# Tuning a helical minibinder against phosphoglycolate phosphatase

The starting design is a 94-residue minibinder that lays two helices against phosphoglycolate phosphatase from Fructilactobacillus.

Target sequence: MKNFIWDFDGTLFDTYPYMVTAFAKALRKNGIDPIEINPDEIYAQMRIHSLGSAIIKFSALYGIDQERLLKDYRNYEQDEVNLAKPFENVKQVLQLIVANGGKNGLLTHRDDQALHLLEKYDIKKLFTGLVTSKQSFARKPNPESLNYLIKKMNLEVNETAMVGDRELDVAAGNNAGVITILFDFDYMIENDGNPDFIVHSIKEIIPLIKGTQDTV

Starting design: MRRRDDDDDDERRRRRMERYIKILKAMAKQLVRLMKQLRRALKKLEEVMDDDPPDKEEIRKLIEIARRIVRKMEFVVENMEEILEALEELLEEE

On the binder's first helix, R19, Y20 and I23 meet target E36, while Q30 and R33 lie near target N38, E41 and A44. Further along, Q37 and R40 hydrogen-bond to the backbone of the target's D186–M188 loop. The second helix sets L62 and I65 against target Y187, K72 against D40 and E82 against I35. All structures and binding effects here are computed, not measured.

## The charged rim and the first helix

Grafting E58S onto the starting design leaves its predicted grip unchanged. Binder E58 sits near the like charge of target E204, whereas serine makes no steady contact. Relieving that repulsion seems to be worth little, so the mutation is dropped.

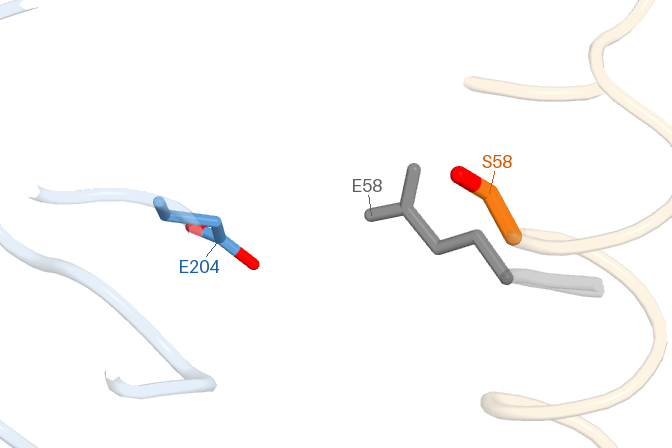
E58S near target E204, with the old side chain in gray, the new one in orange and target residues in blue. Here and below, any dashes link polar atoms that lie close in one sampled model; some don't hold up in repeat predictions, and the text doesn't count them.

The A26G mutation boosts predicted affinity, giving a new working design. Alanine and glycine both only graze target E41. Nearby, binder Q30 gains packing on target D40, and R33 loses its salt bridge to E41. Glycine usually costs helix stability, but removing the methyl group may let this stretch settle differently; the contacts alone don't explain the gain.

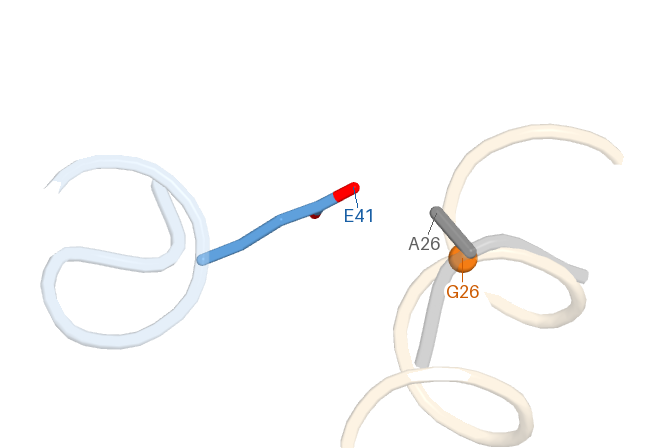
A26G beside target E41.

R40L is expected to weaken binding sharply and is discarded. Binder R40 hydrogen-bonds to the backbone of target Y187 and M188 and packs on Y187 and E190. Leucine is shorter, has no side-chain donor and hardly reaches Y187. Losing those bonds is the likely cost, and the return of R33's salt bridge to E41 does not make up for it.

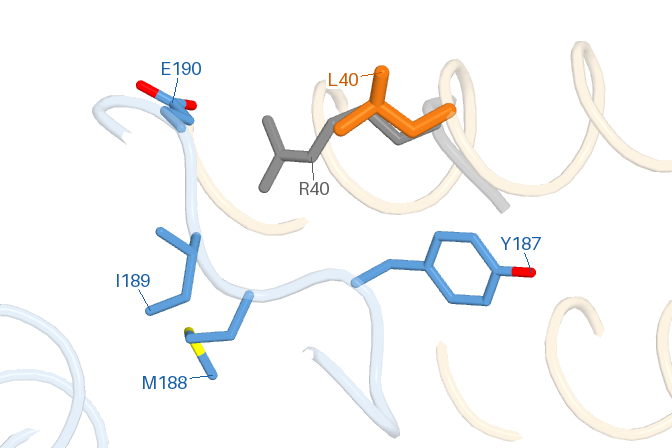
R40L at target Y187, M188, I189 and E190.

## Around target I35 and N38

Adding E82D to the working design leaves its modelled grip about the same, so E82 stays. The shorter acid still packs on target I35. Binder R19 picks up packing and a backbone hydrogen bond with target Y62, and I23 reaches target L61, without a clear benefit.

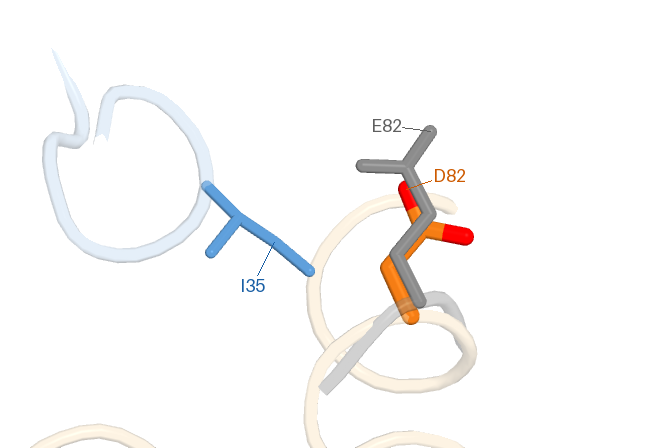
E82D against target I35.

The M27L mutation raises predicted affinity and joins A26G in the working design. Methionine only brushes target I35 and N38, while leucine packs on N38. The contacts with target Y62 and L61 seen with E82D appear here too, and binder Q30 stops packing on D40. Since the Y62 and L61 contacts brought no clear gain in that trial, the fit of the branched, less flexible leucine is the more plausible explanation.

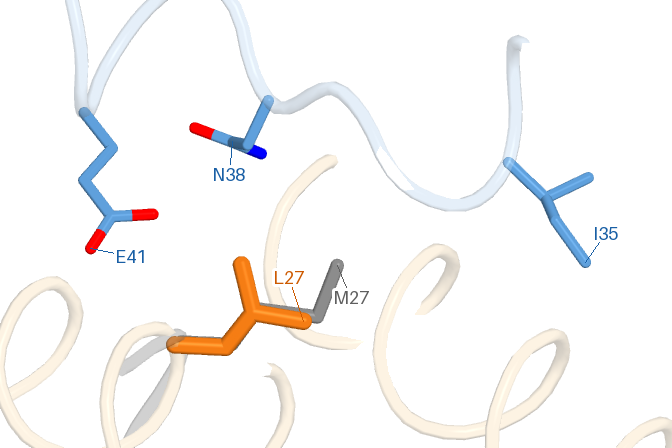
M27L among target I35, N38 and E41.

I83K is expected to weaken binding severely and is not kept. Binder I83 packs on target I35 in the working design, but with lysine there the complex cannot be modelled with confidence. A charge may be unwelcome at this hydrophobic contact, though there are no reliable new contacts to check that against.

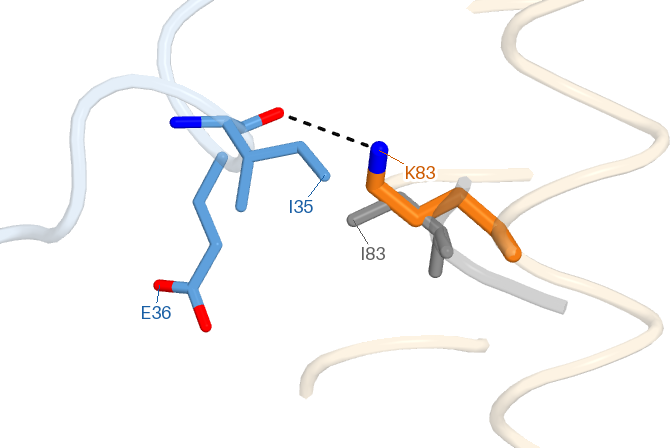
I83K near target I35 and E36.

## The second helix, from target Y187 to I35

Putting I65F into the working design greatly loosens its predicted grip, so it is dropped. Isoleucine packs on target Y187, and phenylalanine touches D186 as well. Elsewhere, binder I23 loses target L61, L27 loses N38, and Q30 loses a hydrogen bond to the D40 backbone. New polar contacts form, including a salt bridge from binder K36 to target E190, but the bulky ring appears to shift the binder out of its seat.

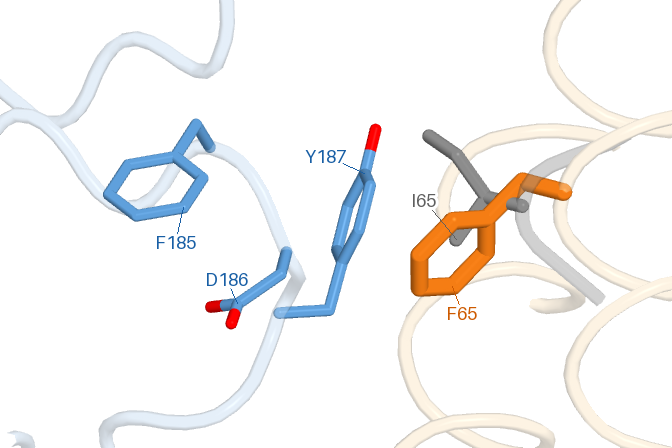
I65F beside target F185, D186 and Y187.

The K61E mutation spares predicted affinity without adding to it, and K61 stays. The charge reversal turns a repulsion with target K203 into a salt bridge, and binder F75 gains packing on target P39. Water competes strongly for surface charges, which may be why the pairing earns so little.

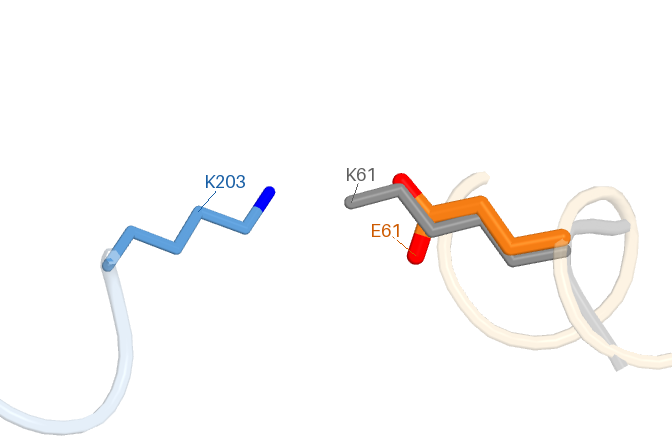
K61E facing target K203.

I65L is expected to leave binding as is and is not carried forward. Like phenylalanine, leucine packs on target D186 and Y187, but the only contact lost is that of binder A41 with Y187. This suggests that the position accepts an aliphatic side chain of isoleucine's size, and that reaching D186 is no advantage in itself.

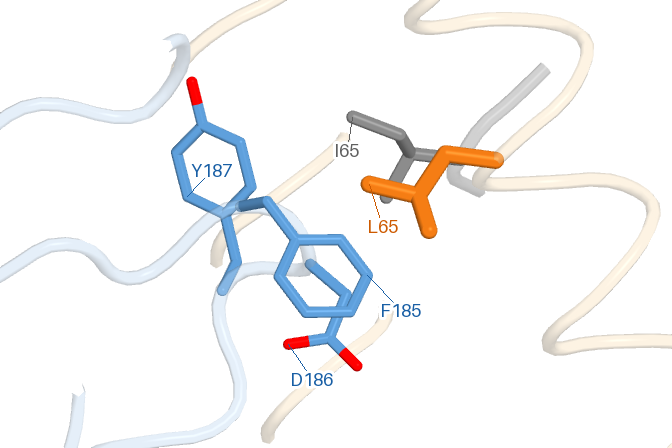
I65L beside target F185, D186 and Y187.

Grafting I83M onto the working design loosens its modelled grip considerably, and it is discarded. Methionine still packs on target I35. However, binder N79 loses its hydrogen bond to the I35 backbone, K72 loses its salt bridge to target D40, and Q30 shifts its packing from E41 to D40. Methionine is uncharged, so lysine's charge cannot be the whole story at this position; shape probably matters too.

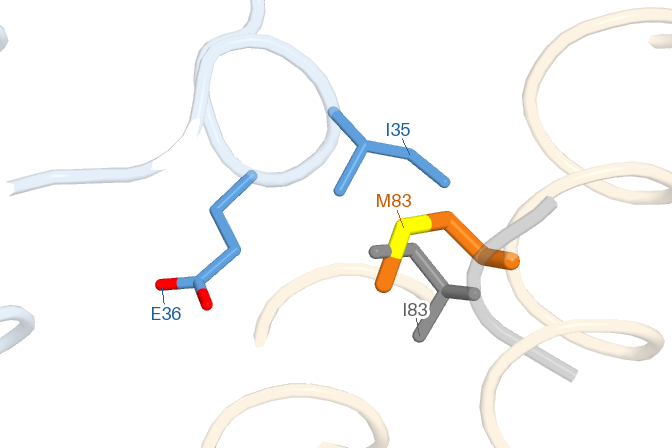
I83M near target I35 and E36.

The I83Y mutation badly compromises predicted affinity, so I83 remains. Despite its size, tyrosine makes only glancing contact with target I35 and E36. Binder Y20 and I23 come off E36, and R19 loses its hydrogen bond to target Y62. Together, the substitutions here suggest that compact, β-branched isoleucine seats this end of the binder in a way that longer side chains cannot.

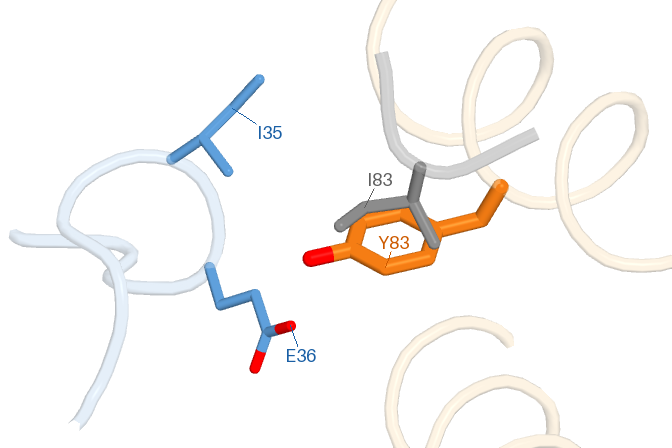
I83Y near target I35 and E36.

K61D is expected to make little difference to binding and is left out. Aspartate removes the repulsion with target K203 but finds no steady partner, while binder E57 forms a salt bridge to K203. As with glutamate, better charge matching on this rim brings no evident reward.

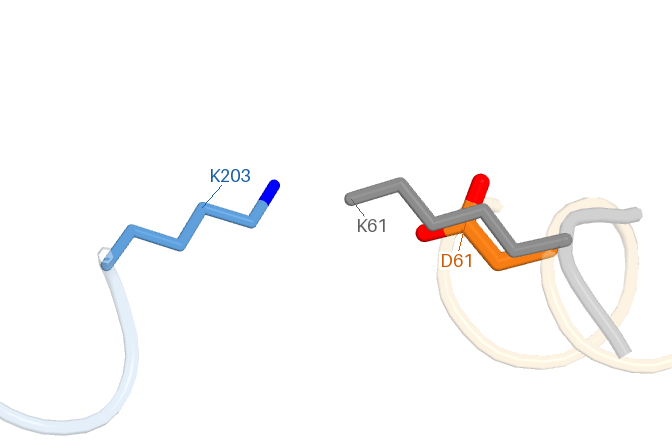
K61D near target K203.

## The first helix, from target D40 to Y187

Introducing Q37I greatly weakens the working design's predicted grip, and Q37 is retained. Isoleucine keeps glutamine's packing on target Y187 and M188 but cannot hydrogen-bond to the D186 backbone. Binder A41 also loses Y187, though that loss is tolerated with I65L, so the missing hydrogen bond is the likelier cause. As with R40L, hydrophobic contact seems a poor substitute for bonding to this loop.

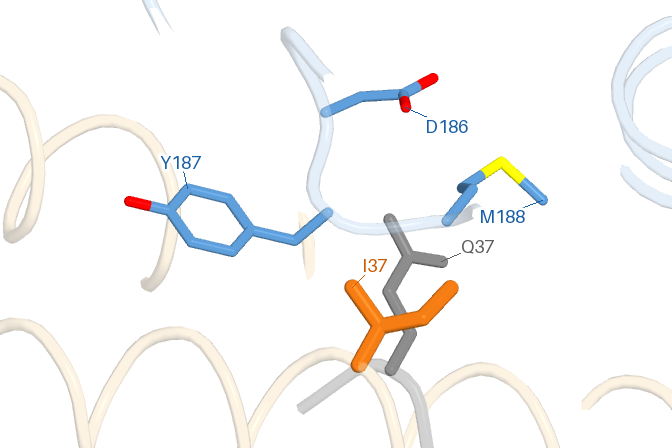
Q37I at target D186, Y187 and M188.

The Q30D mutation boosts computed affinity and is carried forward with A26G + M27L. Glutamine hydrogen-bonds to the backbone of target D40 and packs on E41. Aspartate instead hydrogen-bonds to target N38 and packs on both D40 and E41. Binder N79 gives up its own bond to N38, and F75 gains target P39. An acid so close to target D40 looks unfavorable, but the short side chain's fit and its bond to N38 may outweigh the repulsion.

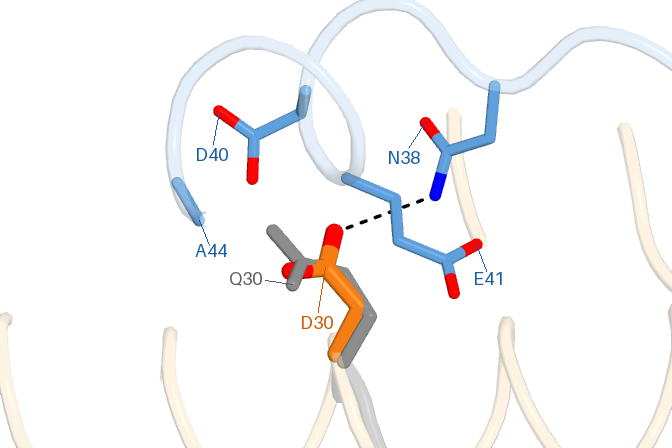
Q30D among target N38, D40, E41 and A44.

A41D is expected to weaken binding and is dropped. Alanine packs on target Y187, whereas aspartate scarcely meets it. Binder D30 also loses its bond to target N38, and F75 comes off P39. A carboxylate is costly to strip of water beside an aromatic ring, which could explain a disturbance reaching across the interface.

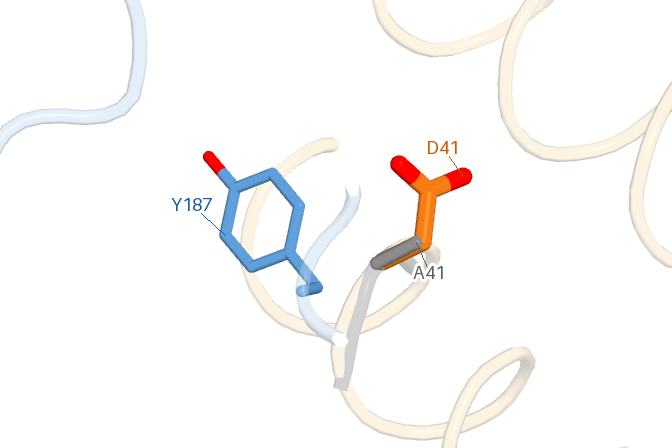
A41D beside target Y187.

## The edges of the interface

Grafting K61E onto the working design, which now carries D30, leaves its predicted grip unchanged, and it is not adopted. Here lysine has a salt bridge to target E88 as well as the repulsion with K203. Glutamate gives up both and only skims K203, so the effects may cancel or simply be small.

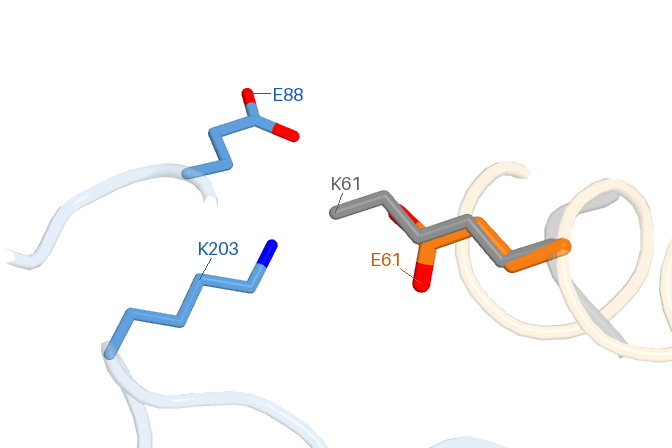
K61E near target E88 and K203.

The E18K mutation has no clear effect on predicted affinity and is left out. Neither side chain makes steady contact with the target, consistent with a position that contributes little to the interface.

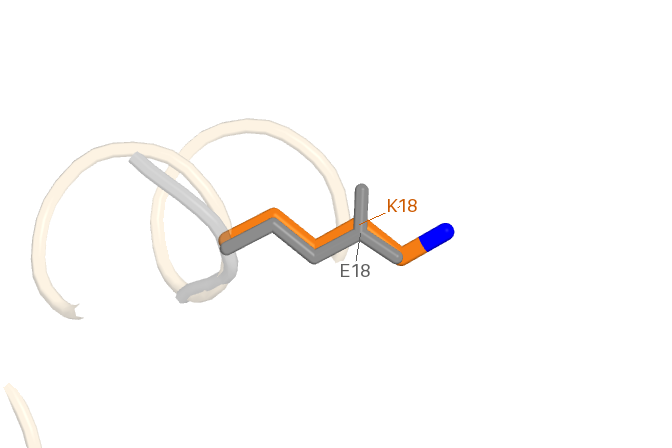
E18K, with no target residue close enough to draw.

## What this target wants from a binder

The best design is A26G + M27L + Q30D, predicted to bind far better than the start, with a confidently modelled interface.

Final design: MRRRDDDDDDERRRRRMERYIKILKGLAKDLVRLMKQLRRALKKLEEVMDDDPPDKEEIRKLIEIARRIVRKMEFVVENMEEILEALEELLEEE

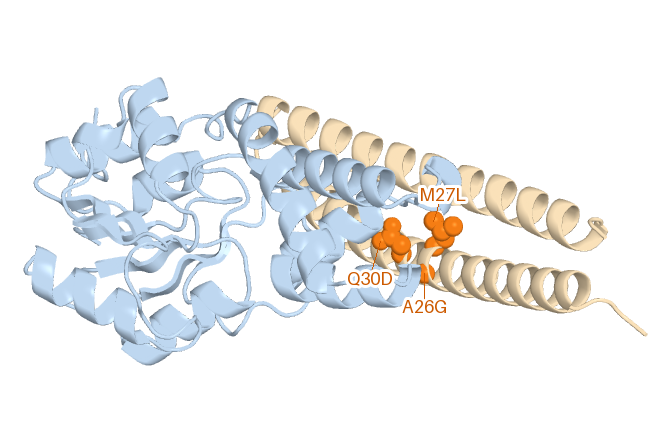
The final complex, with the target in pale blue, the binder in pale orange and side chains that differ from the start as orange spheres.

At the target's D186–M188 loop, the predictions favor side chains that hydrogen-bond to the backbone, as binder Q37 and R40 do. Around target Y187 they favor modest nonpolar residues: alanine at binder position 41 and isoleucine or leucine at 65. Against target I35, they favor isoleucine at binder position 83 over every alternative tried.

Along target N38–E41, the predicted gains come from fine adjustments on successive turns of the binder's first helix: glycine at 26, leucine at 27 and aspartate at 30. Changing the charge at binder positions 18, 58 or 61, or shortening the acid at 82, offers little in these models. The predictions argue against aliphatic replacements at 37 and 40, an acid at 41, a bulky ring at 65, and longer or charged side chains at 83.